# Fitting a minibinder to a polyketide cyclase

The starting design is an 88-residue helical minibinder that sits against a helix of its target, a polyketide cyclase from Actinokineospora.

Target sequence: MPAVPTHSATRFVPAPVGAVWPVVSEASRLPDWCSFADRVDVVSGSGVGQLRLARALLDGGRRQEVDQEVVEFEPGARVAWRQLAERVEDAPAPVRATGVVFRVVLAPEGDGTRVRFETSRTPVGLGNLLALHLFGGPRLTRTLDESLVRLTRSLA

Starting design: SEEQRRRLARLEITDRQYRDLFEEFFALHRRQAGGGRSLDDVRRSARRSFEDLLGVYEDHYDSARARGEEPMPFDEFARRFREFAARH

This is the structural model for those sequences.
């Protein structure tokens, strides 16, 4: 299998780790900053293994739901979740990639926090690999950076 | 098919553009396919995979129109594909 591409954005946030961590780690706070979701509910659990339901409106007003599972949880340092089943307008969405993971990593820097927001995925087949390379990747990177801009604003 | 014809017309893709890009895609797909598969099997899998690529272009097209923006023309999309294929 080809190497799994990682897309990322990194920004300095002028807020201490203790202020940033609750915003990036709590499911209900993701819509405050994360451009990938309009609402996220905890279904069950906490820390590693927490199950979430994320909801968003896609371009054109189509409703999206994504099941999520937290797979990394280190307080003050990192949180990661994987994307599970996806539905669009209540129907299962085509699987274009497997192993879709989002990760937020925090590092103290001076009086603030350096925040890295990243995602990785394995495209299914040549067509989805090309689609990711030609369209998806630049869009993912832009959306990750926009999310970090929103995060900074939410803590200002 | 009639459904495919309407789809291509809506996306401003001519039959020639579709066929030309598919044949280029098939050539790349075939180079990456393992040995021991019949040409028919490789062609069928290429078509399924090509439909994934076309579906993403369709999503781009529809999304751009929904935002009131000009979508990437299919000729531009095909040019970017050819640049990718030349490197790989």
């Amino acid at each position: 299998m080809p190497a799994v591409p990682t897309h990322s954005a990194t920004r300095f946030v002028p807020a201490p780790v203790g202020a940033v961590w609750p915003v990036v780690s709590e499911a209900s706070r993701l819509p405050d900053w994360c451009s990938f979701a309009d609402r996220v509910d905890v279904v069950s659990g906490s820390g590693v293994g927490q199950l979430r339901l994320a909801r968003a409106l896609l371009d054109g007003g189509r409703r999206q739901e994504v099941d999520q599972e937290v797979v990394e949880f280190e307080p003050g340092a990192r949180v990661a979740w994987r994307q599970l089943a996806e539905r669009v307008e209540d129907a299962p969405a085509p699987v274009r990639a497997t192993g879709v993971v989002f990760r937020v990593v925090l590092a103290p820097e001076g009086d603030g926090t350096r925040v890295r927001f990243e995602t990785s995925r394995t495209p299914v087949g040549l067509g989805n690999l090309l689609a990711l390379h030609l369209f998806g990747g630049p869009r993912l990177t832009r959306t990750l950076d926009e999310s970090l801009v929103r995060l900074t604003r939410s803590l200002a | 098919s009639e459904e495919q014809r309407r789809r291509l017309a809506r996306l401003e893709i001519t039959d020639r553009q579709y066929r030309d890009l598919f044949e280029e895609f098939f050539a790349l797909h075939r180079r990456q396919a393992g040995g021991g598969r019949s040409l028919d099997d490789v062609r069928r899998s290429a078509r399924r995979s090509f439909e994934d690529l076309l579906g993403v272009y369709e999503d781009h097209y529809d999304s751009a129109r929904a935002r009131g923006e000009e979508p990437m023309p299919f000729d531009e999309f095909a040019r970017r594909f050819r640049e990718f294929a030349a490197r790989h």

Binder helix 2 covers target Leu126, helix 3 runs past target Gly127, Ala131 and Phe135, and helix 4 meets target Leu130, His133 and Phe135. All structures and binding effects here are a prediction model's presumably reasonable guesses, not measurements. Each variant is compared with its parent, the best design so far.

## Around target Leu126 and Asn128

Problem: Binder Leu28, in helix 2, rests on target Leu126. What does L28V do?

Solution: The rank is about the same, so the parent stays. Valine barely reaches target Leu126, suggesting that close packing from this position is dispensable.

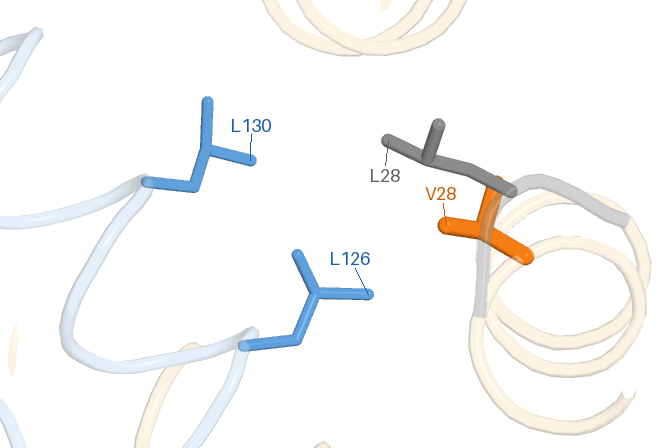
L28V beside target Leu126 and Leu130, with the old side chain gray, the new one orange and target residues blue. Each close-up shows one of several predicted models, with close polar atoms joined by dashes; some don't hold up in repeat predictions, and the text doesn't count them.

Problem: A turn further along, binder Gln32 grazes target Leu126. How does Q32L fare?

Solution: It ranks better and becomes the parent. Leucine packs against target Leu126, probably suiting this greasy neighbor better than a polar amide does. Binder Phe84 also gains contact with target Pro2.

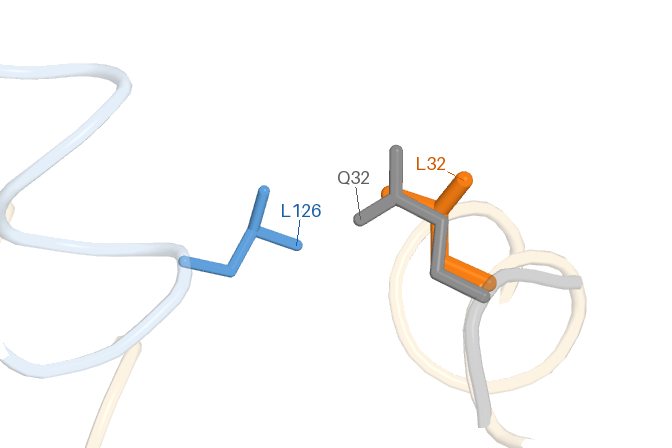
Q32L beside target Leu126.

Problem: Binder Asp52, in helix 3, hydrogen-bonds to target Asn128 and, through its backbone, to target Arg96. What follows from D52T?

Solution: The edit is predicted to improve binding and is kept. Threonine hardly touches either partner. Binder Phe84 gains target Leu129, while binder His29, Leu32 and Ser49 lose contacts with target Leu126. These changes do not readily explain the gain.

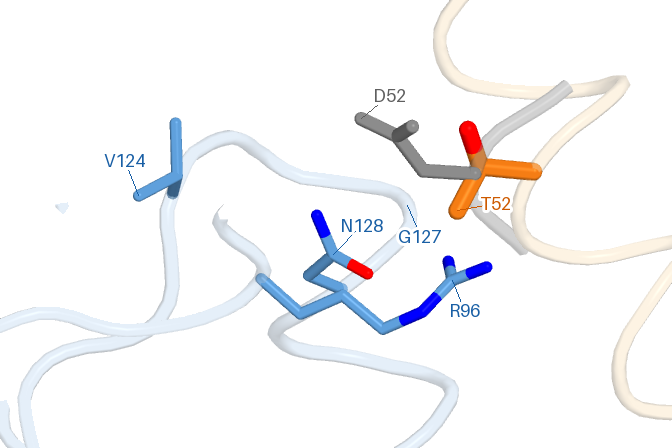
D52T among target Arg96, Val124, Gly127 and Asn128.

## Along the target helix

Problem: Binder Phe84, in helix 4, lies against target Leu129, Leu130 and His133. What is the effect of F84M?

Solution: The variant ranks far worse and is dropped. No reliable pose emerges, but a flexible methionine may be a poor substitute for the broad, rigid ring.

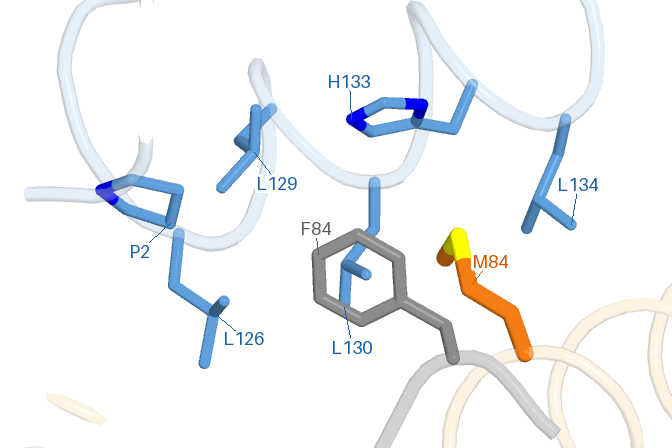
F84M with target Pro2, Leu129, Leu130 and His133.

Problem: Binder Leu28 packs against target Leu126, which binder His29 only brushes, and binder Thr52 skims target Arg96 and Asn128. How do L28Y, H29F and T52D fare together?

Solution: The rank hardly moves, and the parent stays. Both new rings meet target Leu126, and the tyrosine also reaches target Leu130. The aspartate lies against target Gly127 and Asn128, while binder Asp59 regains a salt bridge to target Arg96. Gains and costs may cancel.

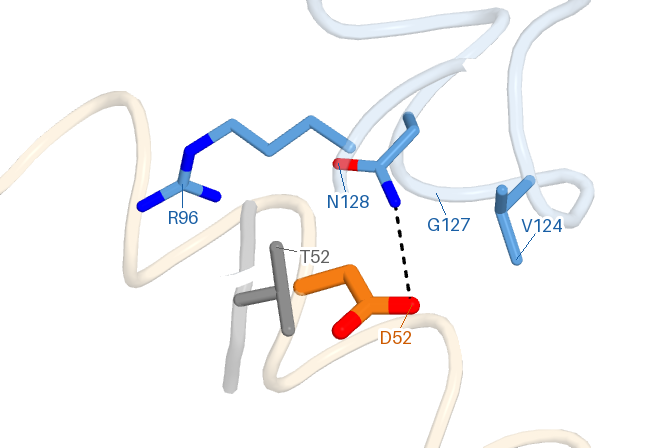
T52D among target Arg96, Val124, Gly127 and Asn128.

Problem: Binder Phe81, in helix 4, touches target Leu130, while binder Glu12 in a loop and Ala86 in helix 4 have no lasting target contact. What do E12G, F81L and A86R do?

Solution: The predicted effect is positive, and all three carry forward. Leucine still meets target Leu130, the other two remain off the interface, and binder Arg80 gains target Leu134. A smaller side chain at 81 might let helix 4 settle, but no single edit can be credited.

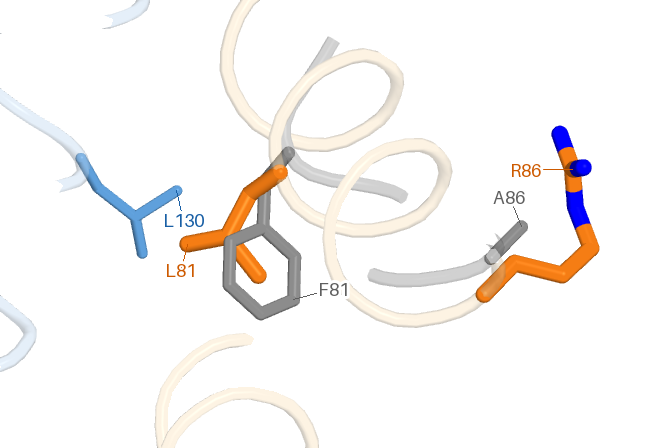
F81L and A86R, shown with target Leu130.

Problem: Binder His88, at the chain's end, touches target Pro2. What happens with H88F?

Solution: It is predicted to impair binding and is set aside. The new ring touches target Pro2 and Leu129, but binder Phe84 loses target Pro2, and binder Tyr57 and Met72 lose target Phe135. The local gain may disturb packing elsewhere.

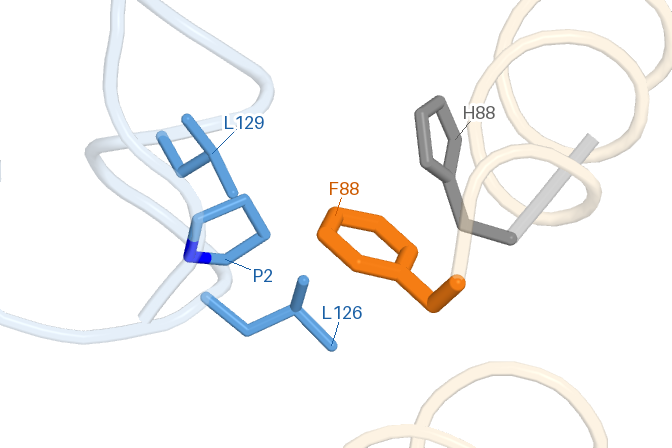
H88F near target Pro2, Leu126 and Leu129.

## From target Phe135 to Leu126

Problem: Binder His60, in helix 3, leans on target Phe135. How does H60W compare?

Solution: It ranks about level with the parent, which stays. Tryptophan keeps that contact and reaches target Arg139, apparently to little benefit.

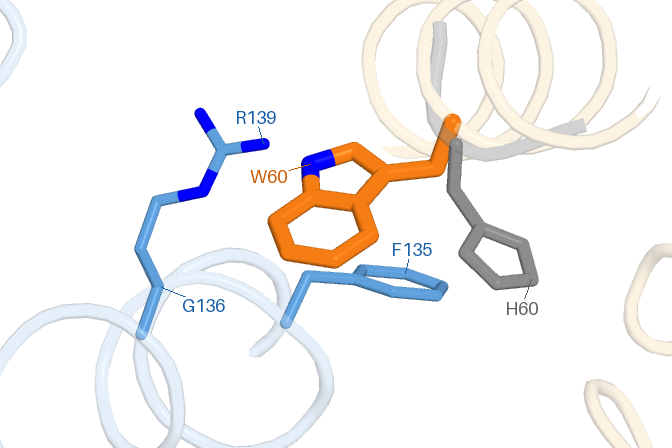
H60W beside target Phe135, Gly136 and Arg139.

Problem: Binder Phe84 now touches target Pro2, Leu129, Leu130 and His133. What does F84L do?

Solution: The predicted effect is negative, so phenylalanine stays. Leucine trades target Pro2 and Leu129 for Leu134, and binder Tyr57 loses target Phe135. Hydrophobicity without the ring's reach seems insufficient.

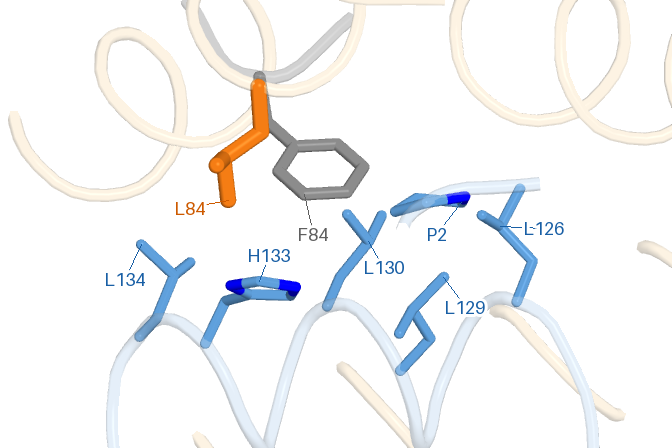
F84L with target Pro2, Leu129, Leu130, His133 and Leu134.

Problem: Binder Tyr57, in helix 3, contacts target Phe135. What comes of Y57F?

Solution: Predicted binding is essentially unchanged, and the edit is not kept. The ring still meets target Phe135, so the hydroxyl probably contributes little.

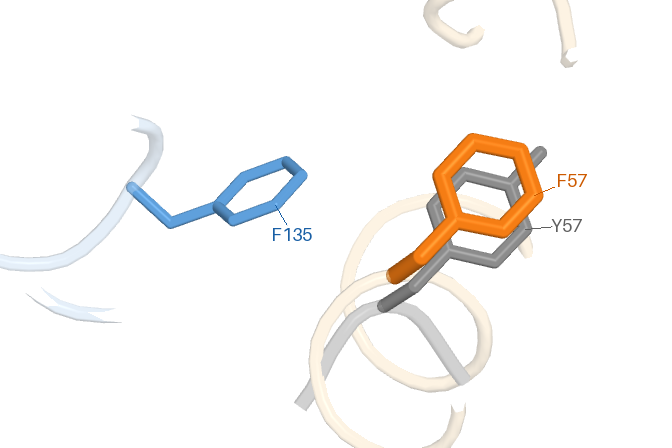
Y57F beside target Phe135.

Problem: Binder His29, in helix 2, makes glancing contact with target Leu126. What does H29F do alone?

Solution: The variant ranks about the same, leaving the parent in place. Phenylalanine packs more fully against target Leu126, which may already be adequately covered.

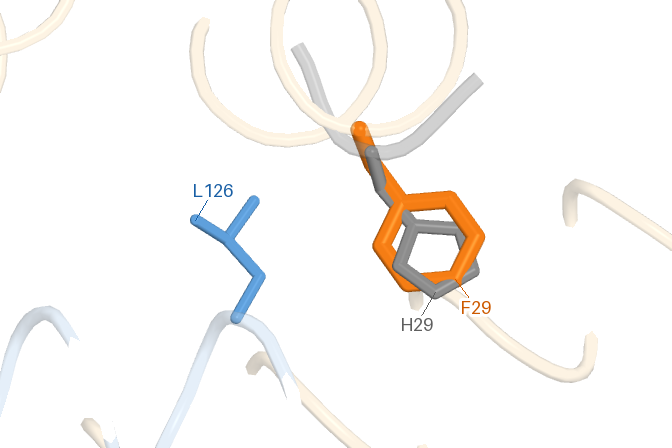
H29F beside target Leu126.

Problem: Binder His60 offers target Phe135 a polar ring. How does H60F fare?

Solution: The predicted effect is neutral, and histidine stays. The contact persists, as it does with tryptophan, suggesting that several kinds of ring serve equally here.

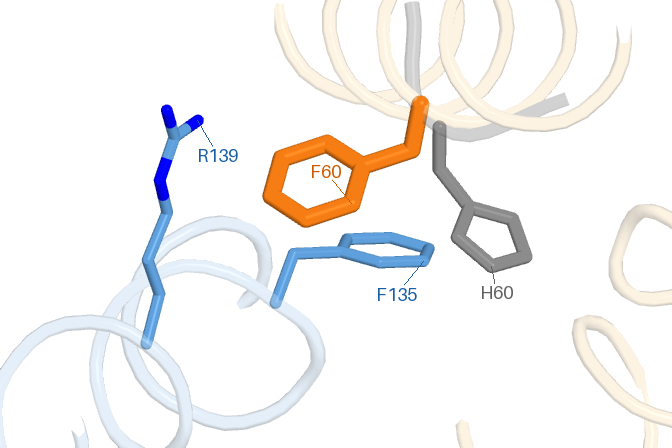
H60F near target Phe135 and Arg139.

## Around target Leu126 and Leu130

Problem: Binder Leu28 touches target Leu126, binder Leu81 touches target Leu130, and binder Asp75, in helix 4, has no stable target partner. What follows from L28W, D75E and L81F?

Solution: The combination ranks far worse and is dropped. The rings keep the leucines' partners and the glutamate stays off the interface. However, binder Phe25 loses target Leu126 and Gly127, and binder Ser49 loses its hydrogen bond to that glycine's backbone. Added bulk may pry these contacts apart, though the responsible edit is uncertain.

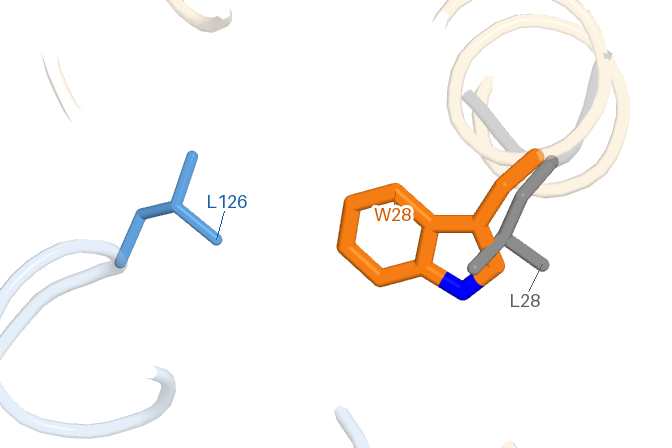
L28W beside target Leu126, with the old binder laid onto the new pose.

Problem: Binder Phe25, in helix 2, covers target Leu126, Gly127 and Leu130. Binder Val56, in helix 3, meets target Ala131 and Phe135, and binder Phe84 touches target Pro2, Leu129, Leu130 and His133. What do F25M, V56I and F84N do?

Solution: They are predicted to impair binding severely, and none is kept. The binder cannot be placed with confidence. Given the other edits at 84, the small, polar asparagine is a plausible cause, but its effect is not isolated.

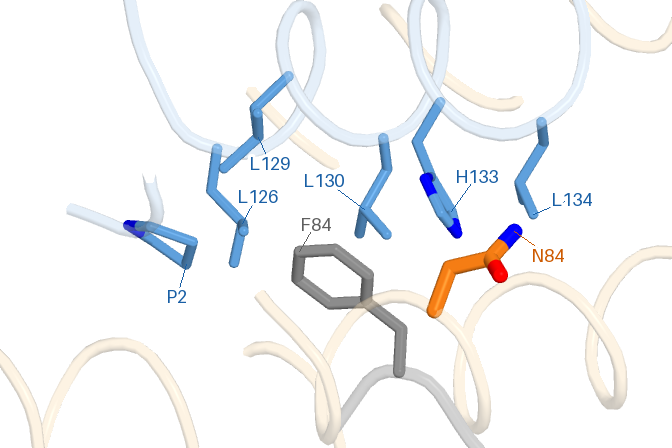
F84N near target Pro2, Leu129, Leu130 and His133, with the variant laid onto the parent's pose.

Problem: Binder Phe84 links target Pro2 with target Leu129, Leu130 and His133. How does F84I compare?

Solution: It ranks far worse, and the parent stays. Like leucine, isoleucine gives up target Pro2 and Leu129 and gains Leu134. Contacts do not explain the larger penalty, though branching near the backbone may suit the helix poorly.

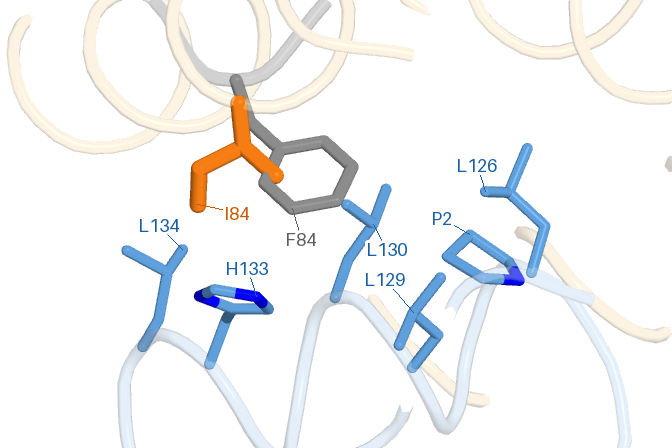
F84I with target Pro2, Leu129, Leu130, His133 and Leu134.

Problem: Binder Leu53, in helix 3, nestles against target Gly127, Leu130 and Ala131, while binder Leu28 and Leu81 touch target Leu126 and Leu130, respectively. What happens with L28H, L53K and L81F?

Solution: The predicted effect is strongly negative, and the edits are dropped. The binder shifts: the histidine has no steady partner, the lysine and phenylalanine touch target Leu130, and binder Phe25 loses its packing. Placing a charge in a nonpolar patch is a likely cause, although the other edits may contribute.

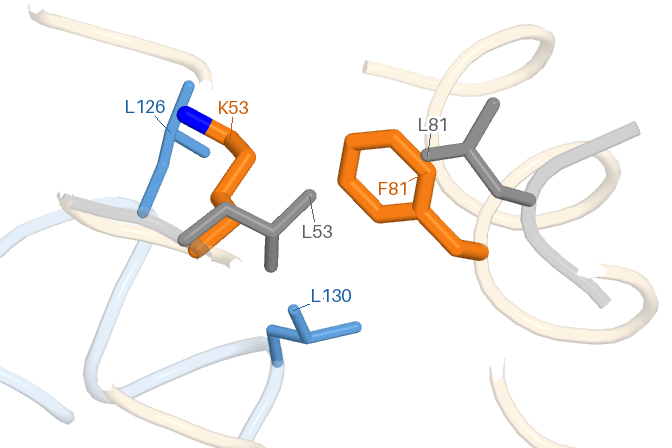
L53K and L81F near target Leu126 and Leu130, with the old binder laid onto the new pose.

Problem: Binder Leu28 sits on target Leu126. What does L28Y do alone?

Solution: It ranks worse and is not kept. Tyrosine still touches target Leu126, while binder Met72 loses target Phe135. The larger ring may nudge the binder, a cost that the companion edits or different parent could mask in the earlier, neutral combination.

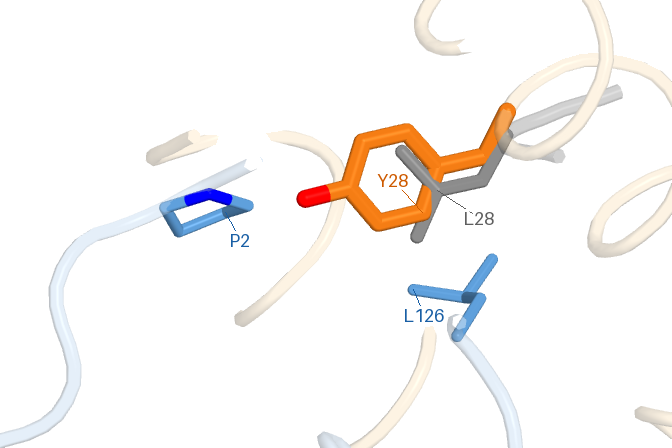
L28Y near target Pro2 and Leu126.

## The whole interface

The best design carries E12G, Q32L, D52T, F81L and A86R. It ranks far better than the start, and its interface is predicted with confidence.

Final design: SEEQRRRLARLGITDRQYRDLFEEFFALHRRLAGGGRSLDDVRRSARRSFETLLGVYEDHYDSARARGEEPMPFDEFARRLREFARRH

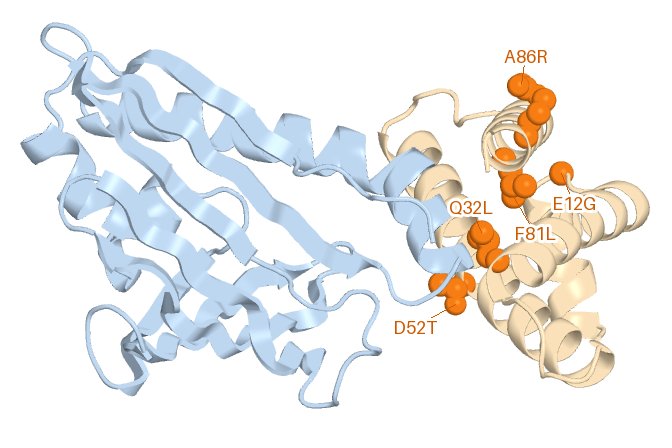
The final complex, with the target pale blue, the binder pale orange and side chains that differ from the start as orange spheres.

The predictions favor a largely nonpolar binder surface along target Leu126 to Phe135. The clearest preference is for phenylalanine at binder position 84, where methionine, leucine and isoleucine all rank worse. Binder Phe25 and Leu53 cover target Gly127 and Leu130, and binder Ser49 hydrogen-bonds to that glycine's backbone. These contacts appear worth preserving, though no variant tests them singly. Around target Phe135, binder Val56, Met72 and Phe77 supply packing, while positions 57 and 60 accept each ring tried.

Elsewhere on the binder, the predictions favor leucine at 32, which ends up against target Met1 and Pro2, and threonine at 52. Leucine at 81 has support only in combination. They argue against a large ring at 28 or phenylalanine at 88 and, less certainly, against a charge at 53.